# Mutating a minibinder against a Bacteroidota histidine kinase

The target was a HAMP domain-containing histidine kinase from Bacteroidota.

Target sequence: MQIQQITSTLFPPKNPTLHTIVNELIHDAAALAVHNRNFVINNIPADLRIEANGTIVTSVLSKLFNTVFRHTQNSGILISAKVYGMVVLVQVKSNGQISPALPEDLGHASQKARTTGGVVEVVHYENKEASVAYCFLNVAAVA

Starting binder sequence: YVESLKKIIRRLAEIESGKEIENLKYKENWTPEDIRFFYKNFTLFVLGGDREALRKIVEFFIQ

Here is the predicted structure of the unmutated complex.
Amino acid sequence: MQIQQITSTLFPPKNPTLHTIVNELIHDAAALAVHNRNFVINNIPADLRIEANGTIVTSVLSKLFNTVFRHTQNSGILISAKVYGMVVLVQVKSNGQISPALPEDLGHASQKARTTGGVVEVVHYENKEASVAYCFLNVAAVA
Amino acid sequence: YVESLKKIIRRLAEIESGKEIENLKYKENWTPEDIRFFYKNFTLFVLGGDREALRKIVEFFIQ
Repeated sequence: MQIQQITSTLFPPKNPTLHTIVNELIHDAAALAVHNRNFVINNIPADLRIEANGTIVTSVLSKLFNTVFRHTQNSGILISAKVYGMVVLVQVKSNGQISPALPEDLGHASQKARTTGGVVEVVHYENKEASVAYCFLNVAAVA
Repeated sequence: YVESLKKIIRRLAEIESGKEIENLKYKENWTPEDIRFFYKNFTLFVLGGDREALRKIVEFFIQ
């Protein structure tokens, strides 16, 4: 019996928080953000749990964050979420130098979201400000 | 989950009309494309303030 195993079993998040998922994704992309001189703020509510397939949500957010971080320089990037019943909106806002290719390069994240029942959308786009979002239904799949 | 979306759409219709609405007839037989149409316009309205997107949802889903 391993104490470490028991602790993990007693406290494993069956339904991980979105905040934790986003922190890990920011950490994974830290070199890219630093290279482009971006500062990233995770403003996701700490108690928002993902009831949907966490692997799918993570995959879409990974593509979304990497695309935004790659196309944004010298910027503050704010990641936030809004919840309406079972619908979750994850928003990524940036306010620095934004590549004109950003909307087109979101196609990979958008395609991934579509295949899993959600959408990625450009909410606002200008030279000095962009807001993109991922909208999905936060429910467990039913076999 | 269709019922969860219906609750949201009723609230959107109340916002658009400015009055409470108790009985609505919803579009039937929602397709994946219908749901994506909802997500797109809901995102644009909620995050971007696009009132045309709000109108599109109400017109498409409320009979």

None of these binders was made or assayed, so every structure and every effect on binding is a prediction.

## p.Leu44Ala

Leu44, in the binder's second helix, rested against the target's Glu121. With alanine there, predicted binding was much weaker, and the variant could not be placed reliably on the target. So modest a contact hardly explained the loss; leucine may also have supported the binder's own fold.

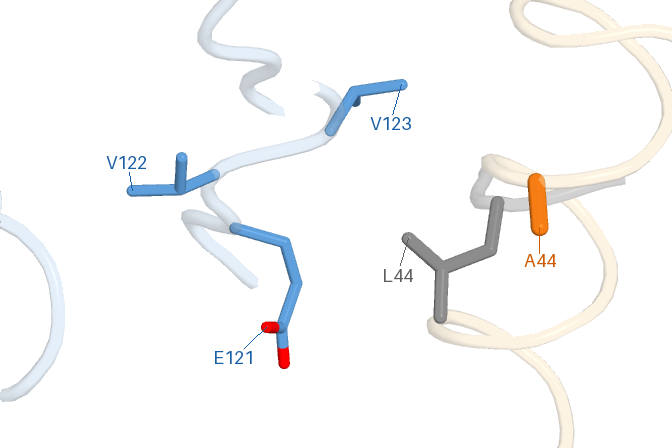
The p.Leu44Ala site near target Glu121, Val122 and Val123, with the old side chain gray, the new one orange and target residues blue. The close-ups each come from a single predicted structure, whose polar contacts are dashed; only those that persist from model to model count as bonds in the text.

## p.Trp30Phe and p.Tyr39Leu

The binder's loop residue Trp30 had no lasting contact with the target, while Tyr39 in the second helix touched the target's Gly118, Val119 and Cys135. Predicted binding was stronger, and this variant became the parent sequence.

Phe30 stayed off the interface. Leu39 left Gly118 and lay among target Val87, Val119, Cys135 and Leu137, while binder Tyr1 reached target Met86 and binder Ile35 reached Leu137. A compact, nonpolar side chain plausibly suited this hydrophobic patch, though neither mutation was tried alone.

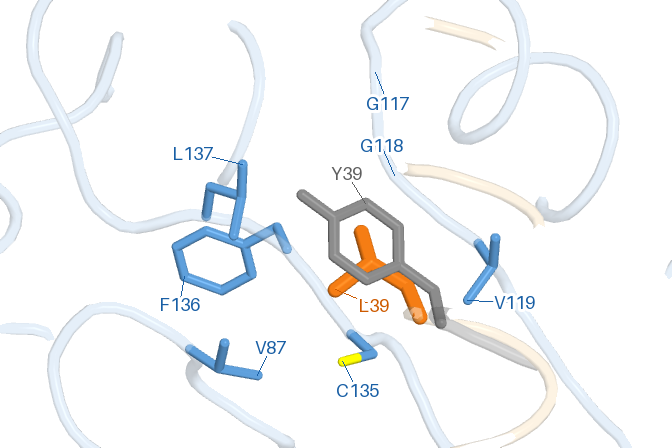
The p.Tyr39Leu site with target Val87, Val119, Cys135 and Leu137.

## p.Lys40Arg and p.Thr43Glu

In the binder's second helix, Lys40 touched the target's Glu121 and Thr43 its Leu89. Together the mutations gave much weaker predicted binding, with no trustworthy bound arrangement. Arginine preserved a positive charge, so glutamate was the likelier culprit, bringing a negative one close to hydrophobic Leu89 and acidic Glu121.

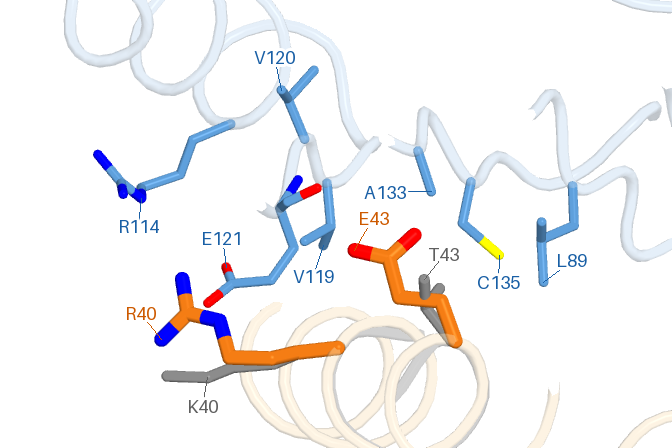
The p.Lys40Arg and p.Thr43Glu sites with target Leu89, Val119 and Glu121.

## p.Leu39Tyr and p.Leu47Tyr

This variant restored tyrosine at binder position 39 and replaced Leu47, a second-helix residue lying against target Lys82, Leu89, Gln91 and Val123. Modelled binding became much weaker.

Tyr39 returned to its original contacts, giving up Val87 and Leu137, and the contacts recently gained by binder Tyr1 and Ile35 vanished. Tyr47 added target Ala133 and a hydrogen bond to the Leu89 backbone. Those additions apparently could not offset poorer hydrophobic packing, although either tyrosine may have contributed.

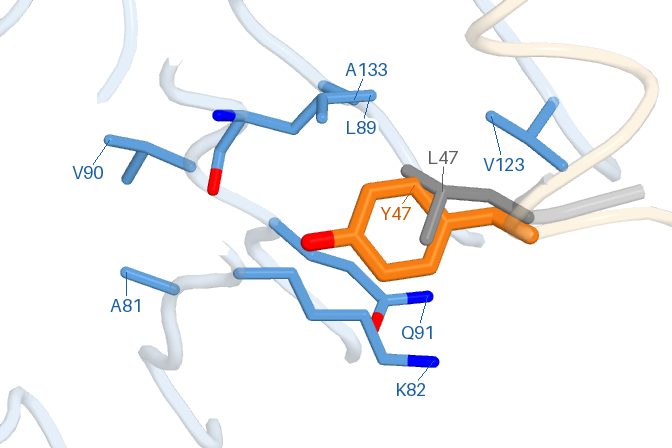
The p.Leu47Tyr site with target Lys82, Leu89, Gln91, Val123 and Ala133.

## p.Phe38Leu and p.Phe42Leu

Both phenylalanines sat in the binder's second helix, Phe38 grazing target Val87 and Phe42 covering Tyr84, Val87 and Leu89. The variant was predicted to bind much more weakly. Leu38 made no persistent contact, Leu42 only brushed Val87, and binder Ile35 lost target Leu137. Removing neighboring rings together may have loosened the packing that supported this face of the binder.

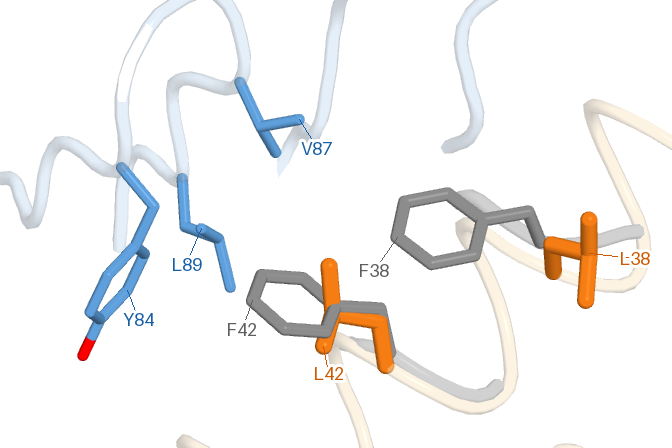
The p.Phe38Leu and p.Phe42Leu sites with target Tyr84, Val87 and Leu89.

## p.Phe42Met and p.Leu47Arg

Binder Phe42 and Leu47 both touched the target's Leu89, in the strand surface running from Tyr84 to Val123. Replacing them made computed binding much weaker. Met42 kept Tyr84 and Val87 but lost Leu89; Arg47 hydrogen-bonded to Gln91 but lost Lys82. Arginine's positive charge may have been unwelcome near that lysine and over nonpolar residues, though methionine's share was unknown.

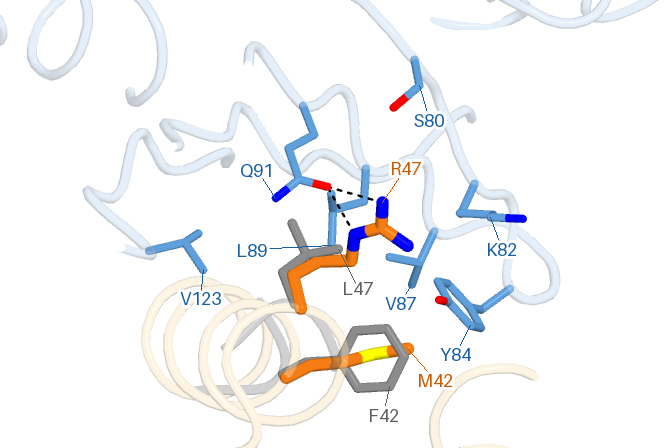
The p.Phe42Met and p.Leu47Arg sites with target Lys82, Tyr84, Leu89 and Gln91.

## p.Tyr1His

Tyr1, in the binder's N-terminal loop, touched target Met86, Leu137 and Val139. Histidine gave stronger predicted binding, and the variant became the new parent sequence. His1 kept Met86 and Val139 but no longer reached Leu137. The contacts did not explain the gain; a less bulky side chain may simply have fitted this edge more easily.

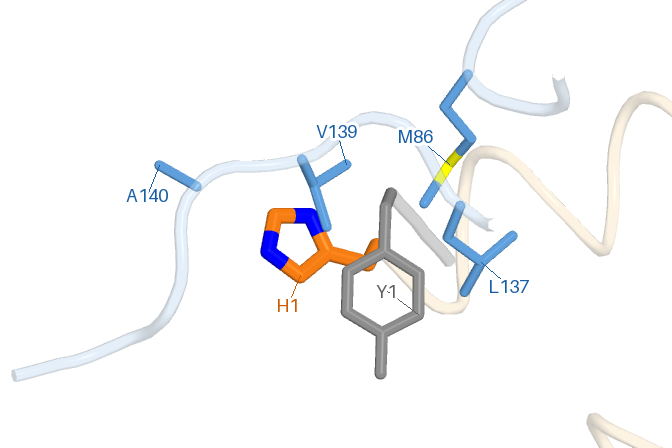
The p.Tyr1His site with target Met86, Leu137 and Val139.

## p.Lys40Arg

Binder Lys40, beside the target's Glu121, was now mutated alone. Predicted binding was essentially unchanged, and the parent sequence stayed. Arg40 formed a salt bridge with Glu121, perhaps worth little because water competes for exposed charges. This tolerance pointed further toward p.Thr43Glu as the cause of the earlier loss.

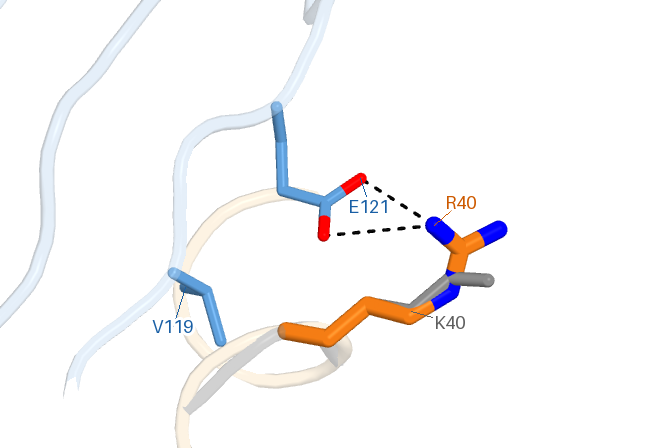
The p.Lys40Arg site with target Val119 and Glu121.

## p.Lys40His

Histidine next replaced the binder lysine facing target Glu121. Again, computed binding hardly moved. His40 hydrogen-bonded to Glu121, which binder Thr43 now touched as well. Since histidine is mostly uncharged at neutral pH, position 40 seemed not to need a full positive charge.

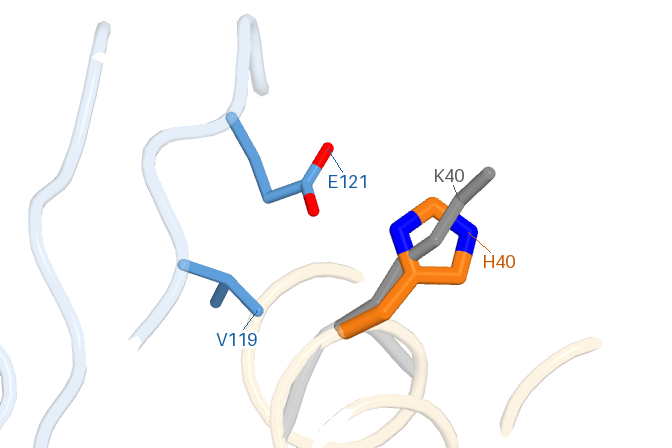
The p.Lys40His site with target Val119 and Glu121.

## p.Arg36Met

Arg36, in the binder's second helix, lay against target Arg114 and Val119. Methionine left predicted binding about the same and was not carried forward. It preserved those contacts and added Gly117, suggesting that arginine's charge had been dispensable here.

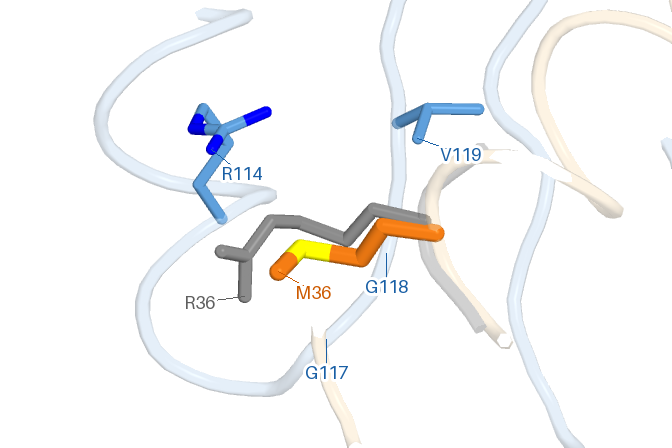
The p.Arg36Met site with target Arg114, Gly117 and Val119.

## p.Leu39Asp

Binder Leu39 nestled among the target's Val87, Val119, Cys135 and Leu137. Aspartate made predicted binding much weaker, leaving no dependable model of the complex. Burying a carboxylate there would probably strip away its water without supplying a charged partner, while also sacrificing leucine's nonpolar surface.

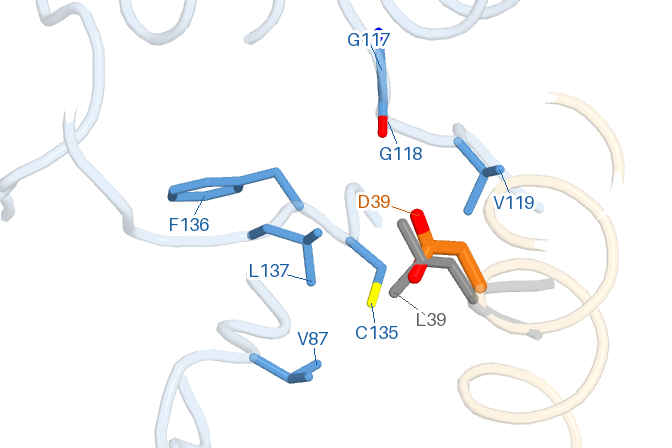
The p.Leu39Asp variant overlaid on the parent sequence's pose, with target Val87, Val119, Cys135 and Leu137.

## p.His1Phe and p.Thr43Ile

Binder His1 touched target Met86 and Val139, and Thr43 touched Leu89. With both made hydrophobic, binding was expected to be much weaker.

Phe1 traded Val139 for Leu137. Ile43 left Leu89 for target Val119, Glu121, Ala133 and Cys135, and binder Arg36 gained a hydrogen bond to the backbone of target Arg114. The larger isoleucine may have shifted the helix, or phenylalanine may have fitted poorly; the contacts did not settle it.

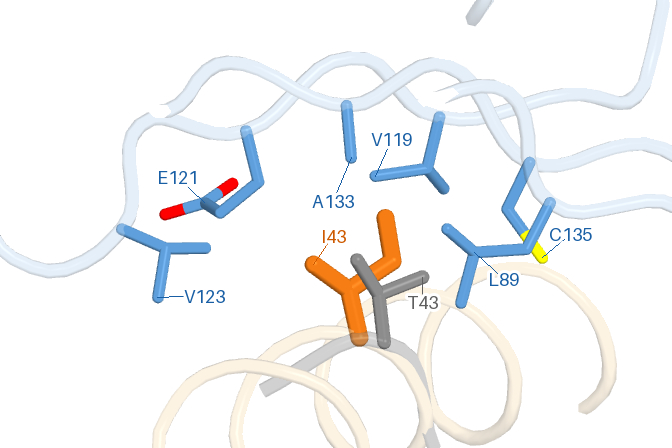
The p.Thr43Ile site with target Leu89, Val119, Glu121, Ala133 and Cys135.

## p.Phe42Leu

Binder Phe42, spanning target Tyr84, Val87 and Leu89, was this time replaced with Phe38 intact. Predicted binding held roughly steady, so the parent sequence remained. Leu42 touched only Val87, implying that the ring's wider reach was not essential. The earlier loss therefore probably involved p.Phe38Leu, alone or in combination, although position 1 had also changed since then.

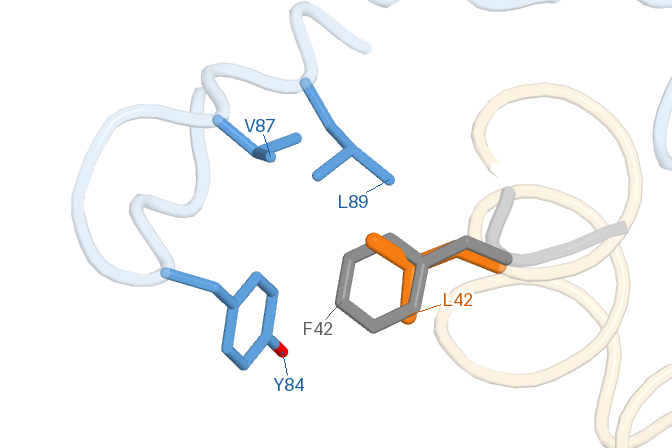
The p.Phe42Leu site with target Tyr84, Val87 and Leu89.

## p.Arg36Gln

Glutamine replaced binder Arg36, the neighbor of target Arg114 and Val119. No clear change in predicted binding followed. Gln36 lost Val119 but hydrogen-bonded to the backbones of Arg114 and Gly118. With charged, nonpolar and neutral polar residues all faring alike, this position appeared permissive.

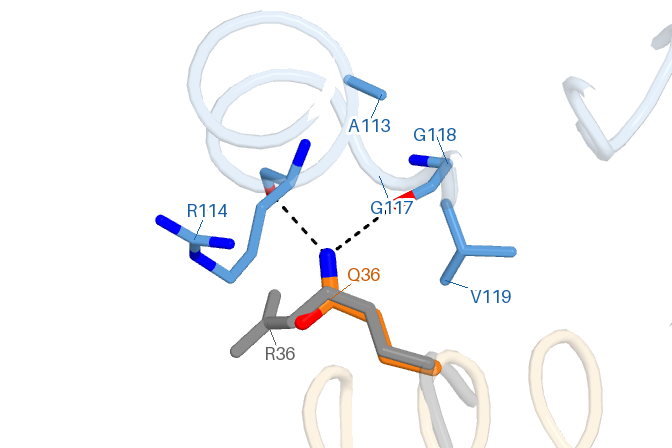
The p.Arg36Gln site with target Arg114, Gly118 and Val119.

## p.Ile8Tyr and p.Val46Leu

Ile8, in the binder's first helix, touched target Val87; Val46, in the second, touched Tyr84 and Leu89. Enlarging both resulted in weaker modelled binding. Tyr8 left Val87 for Tyr84 and hydrogen-bonded to the backbone of target Gly85, while Leu46 kept only Tyr84. The added bulk may have crowded that tyrosine, but neither mutation was isolated.

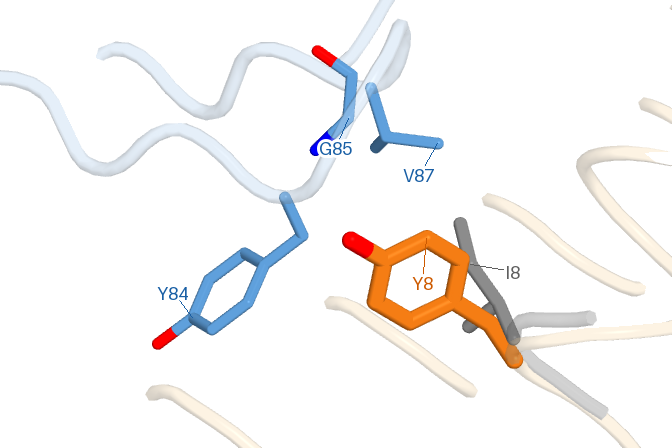
The p.Ile8Tyr site with target Tyr84, Gly85 and Val87.

## p.Leu5Arg and p.Leu47Val

Leu5, in the binder's first helix, only skimmed target Met86, Val87 and Leu137, whereas Leu47 lay against Lys82, Leu89, Gln91 and Val123. The pair of mutations led to weaker predicted binding.

Arg5 settled against Met86, Val47 lost Lys82, and binder Phe42 and Val46 both lost Leu89. Binder Ser4 and Arg36 gained hydrogen bonds to the target's backbone, but these seemingly did not repay the lost nonpolar packing. Either mutation could have been responsible.

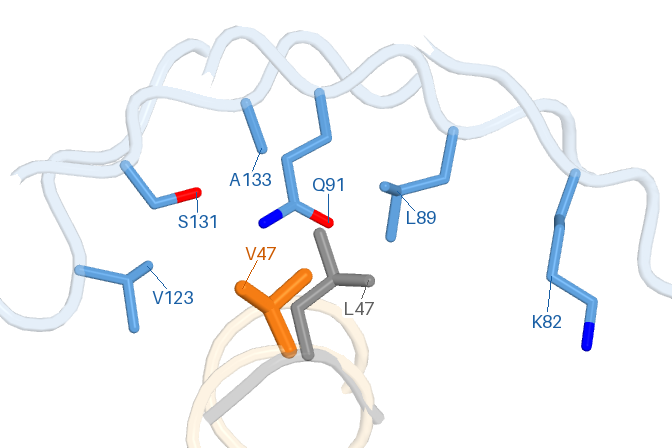
The p.Leu47Val site with target Lys82, Leu89, Gln91 and Val123.

## p.His1Met

The binder's His1 rested on target Met86 and Val139. Predicted binding with methionine was comparable, and histidine was retained. Met1 kept Met86 and exchanged Val139 for Leu137, so a flexible chain appeared to fit this edge as well as a small ring.

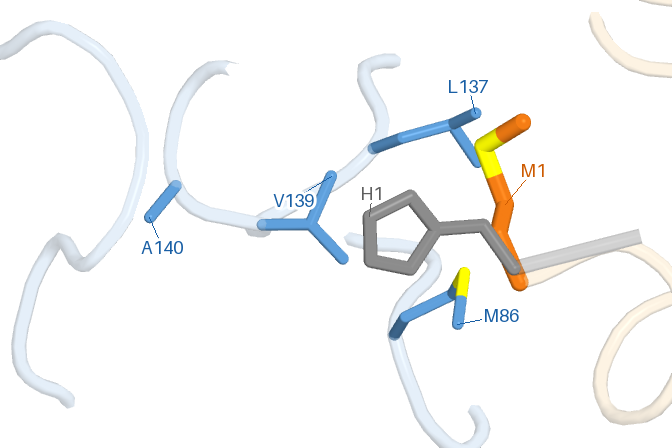
The p.His1Met site with target Met86, Leu137 and Val139.

## p.His1Phe and p.Leu39Lys

This variant altered binder His1, beside target Met86 and Val139, and Leu39, in the patch around target Cys135. Computed binding was much weaker.

Phe1 touched only Met86. Lys39 hydrogen-bonded to the backbone of target Gly117 but lost Val87, and binder Thr43 lost target Leu89. As with aspartate, a charge probably suited this hydrophobic site poorly, though Phe1 may have added to the loss.

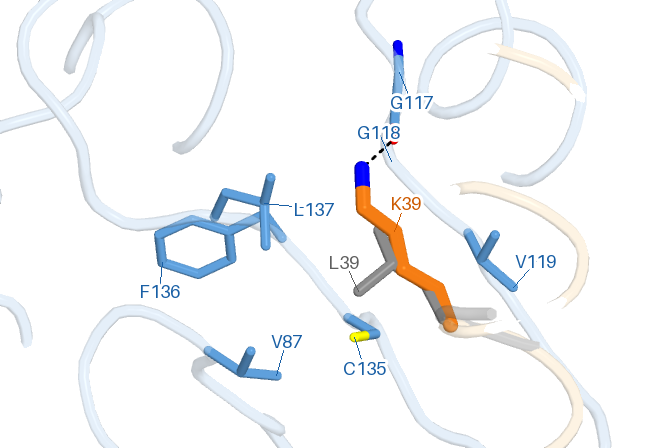
The p.Leu39Lys site with target Val87, Gly117, Val119, Cys135 and Leu137.

## p.Ile8Leu

Binder Ile8 touched the target's Val87. Its isomer leucine made little difference to predicted binding and was not adopted. Leu8 added target Tyr84 while binder Val46 lost Leu89, changes that may have cancelled out.

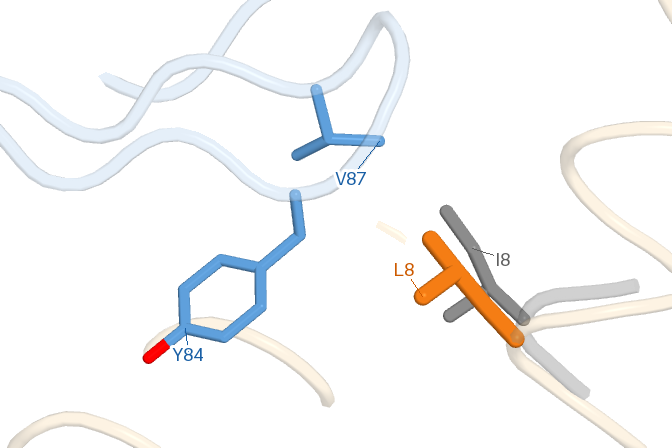
The p.Ile8Leu site with target Tyr84 and Val87.

## The final design

The best design carried p.Tyr1His, p.Trp30Phe and p.Tyr39Leu. Its predicted binding was much stronger than the starting binder's, and its interface was modelled with confidence.

Final binder sequence: HVESLKKIIRRLAEIESGKEIENLKYKENFTPEDIRFFLKNFTLFVLGGDREALRKIVEFFIQ

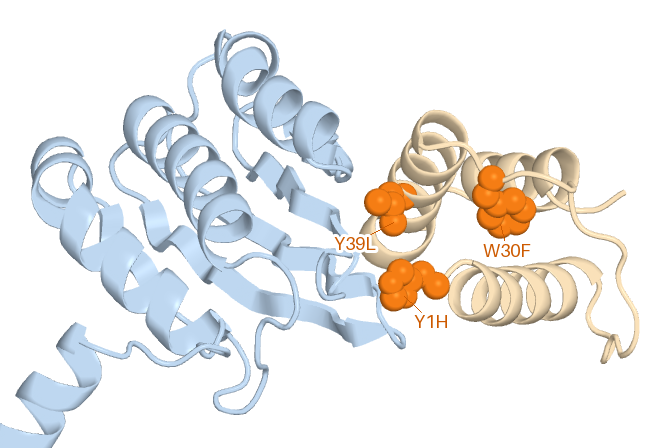
The final complex, with the target pale blue, the binder pale orange and side chains that differ from the start as orange spheres.

## What this target wants from a binder

The predictions favored a binder whose second helix laid mostly nonpolar side chains across the target's strands. They preferred leucine at binder position 39, against target Val87, Val119, Cys135 and Leu137, and at 47, against Lys82, Leu89, Gln91 and Val123. Small Thr43 and Val46 covered target Leu89, with phenylalanine or leucine at 42 and isoleucine or leucine at 8 meeting Val87. Leu44 and probably Phe38 were worth keeping despite scant target contact.

The edges allowed more freedom: histidine or methionine at binder position 1; arginine, methionine or glutamine at 36; and lysine, arginine or histidine at 40, facing target Glu121.

The predictions argued against charge at binder position 39 and alanine at 44. Less certainly, because the mutations came in pairs, they discouraged replacing Thr43 or Leu47, enlarging Ile8 and Val46 together, or placing phenylalanine at position 1. New hydrogen bonds and salt bridges brought no predicted gain in any variant, so preserving the nonpolar fit appeared to matter more.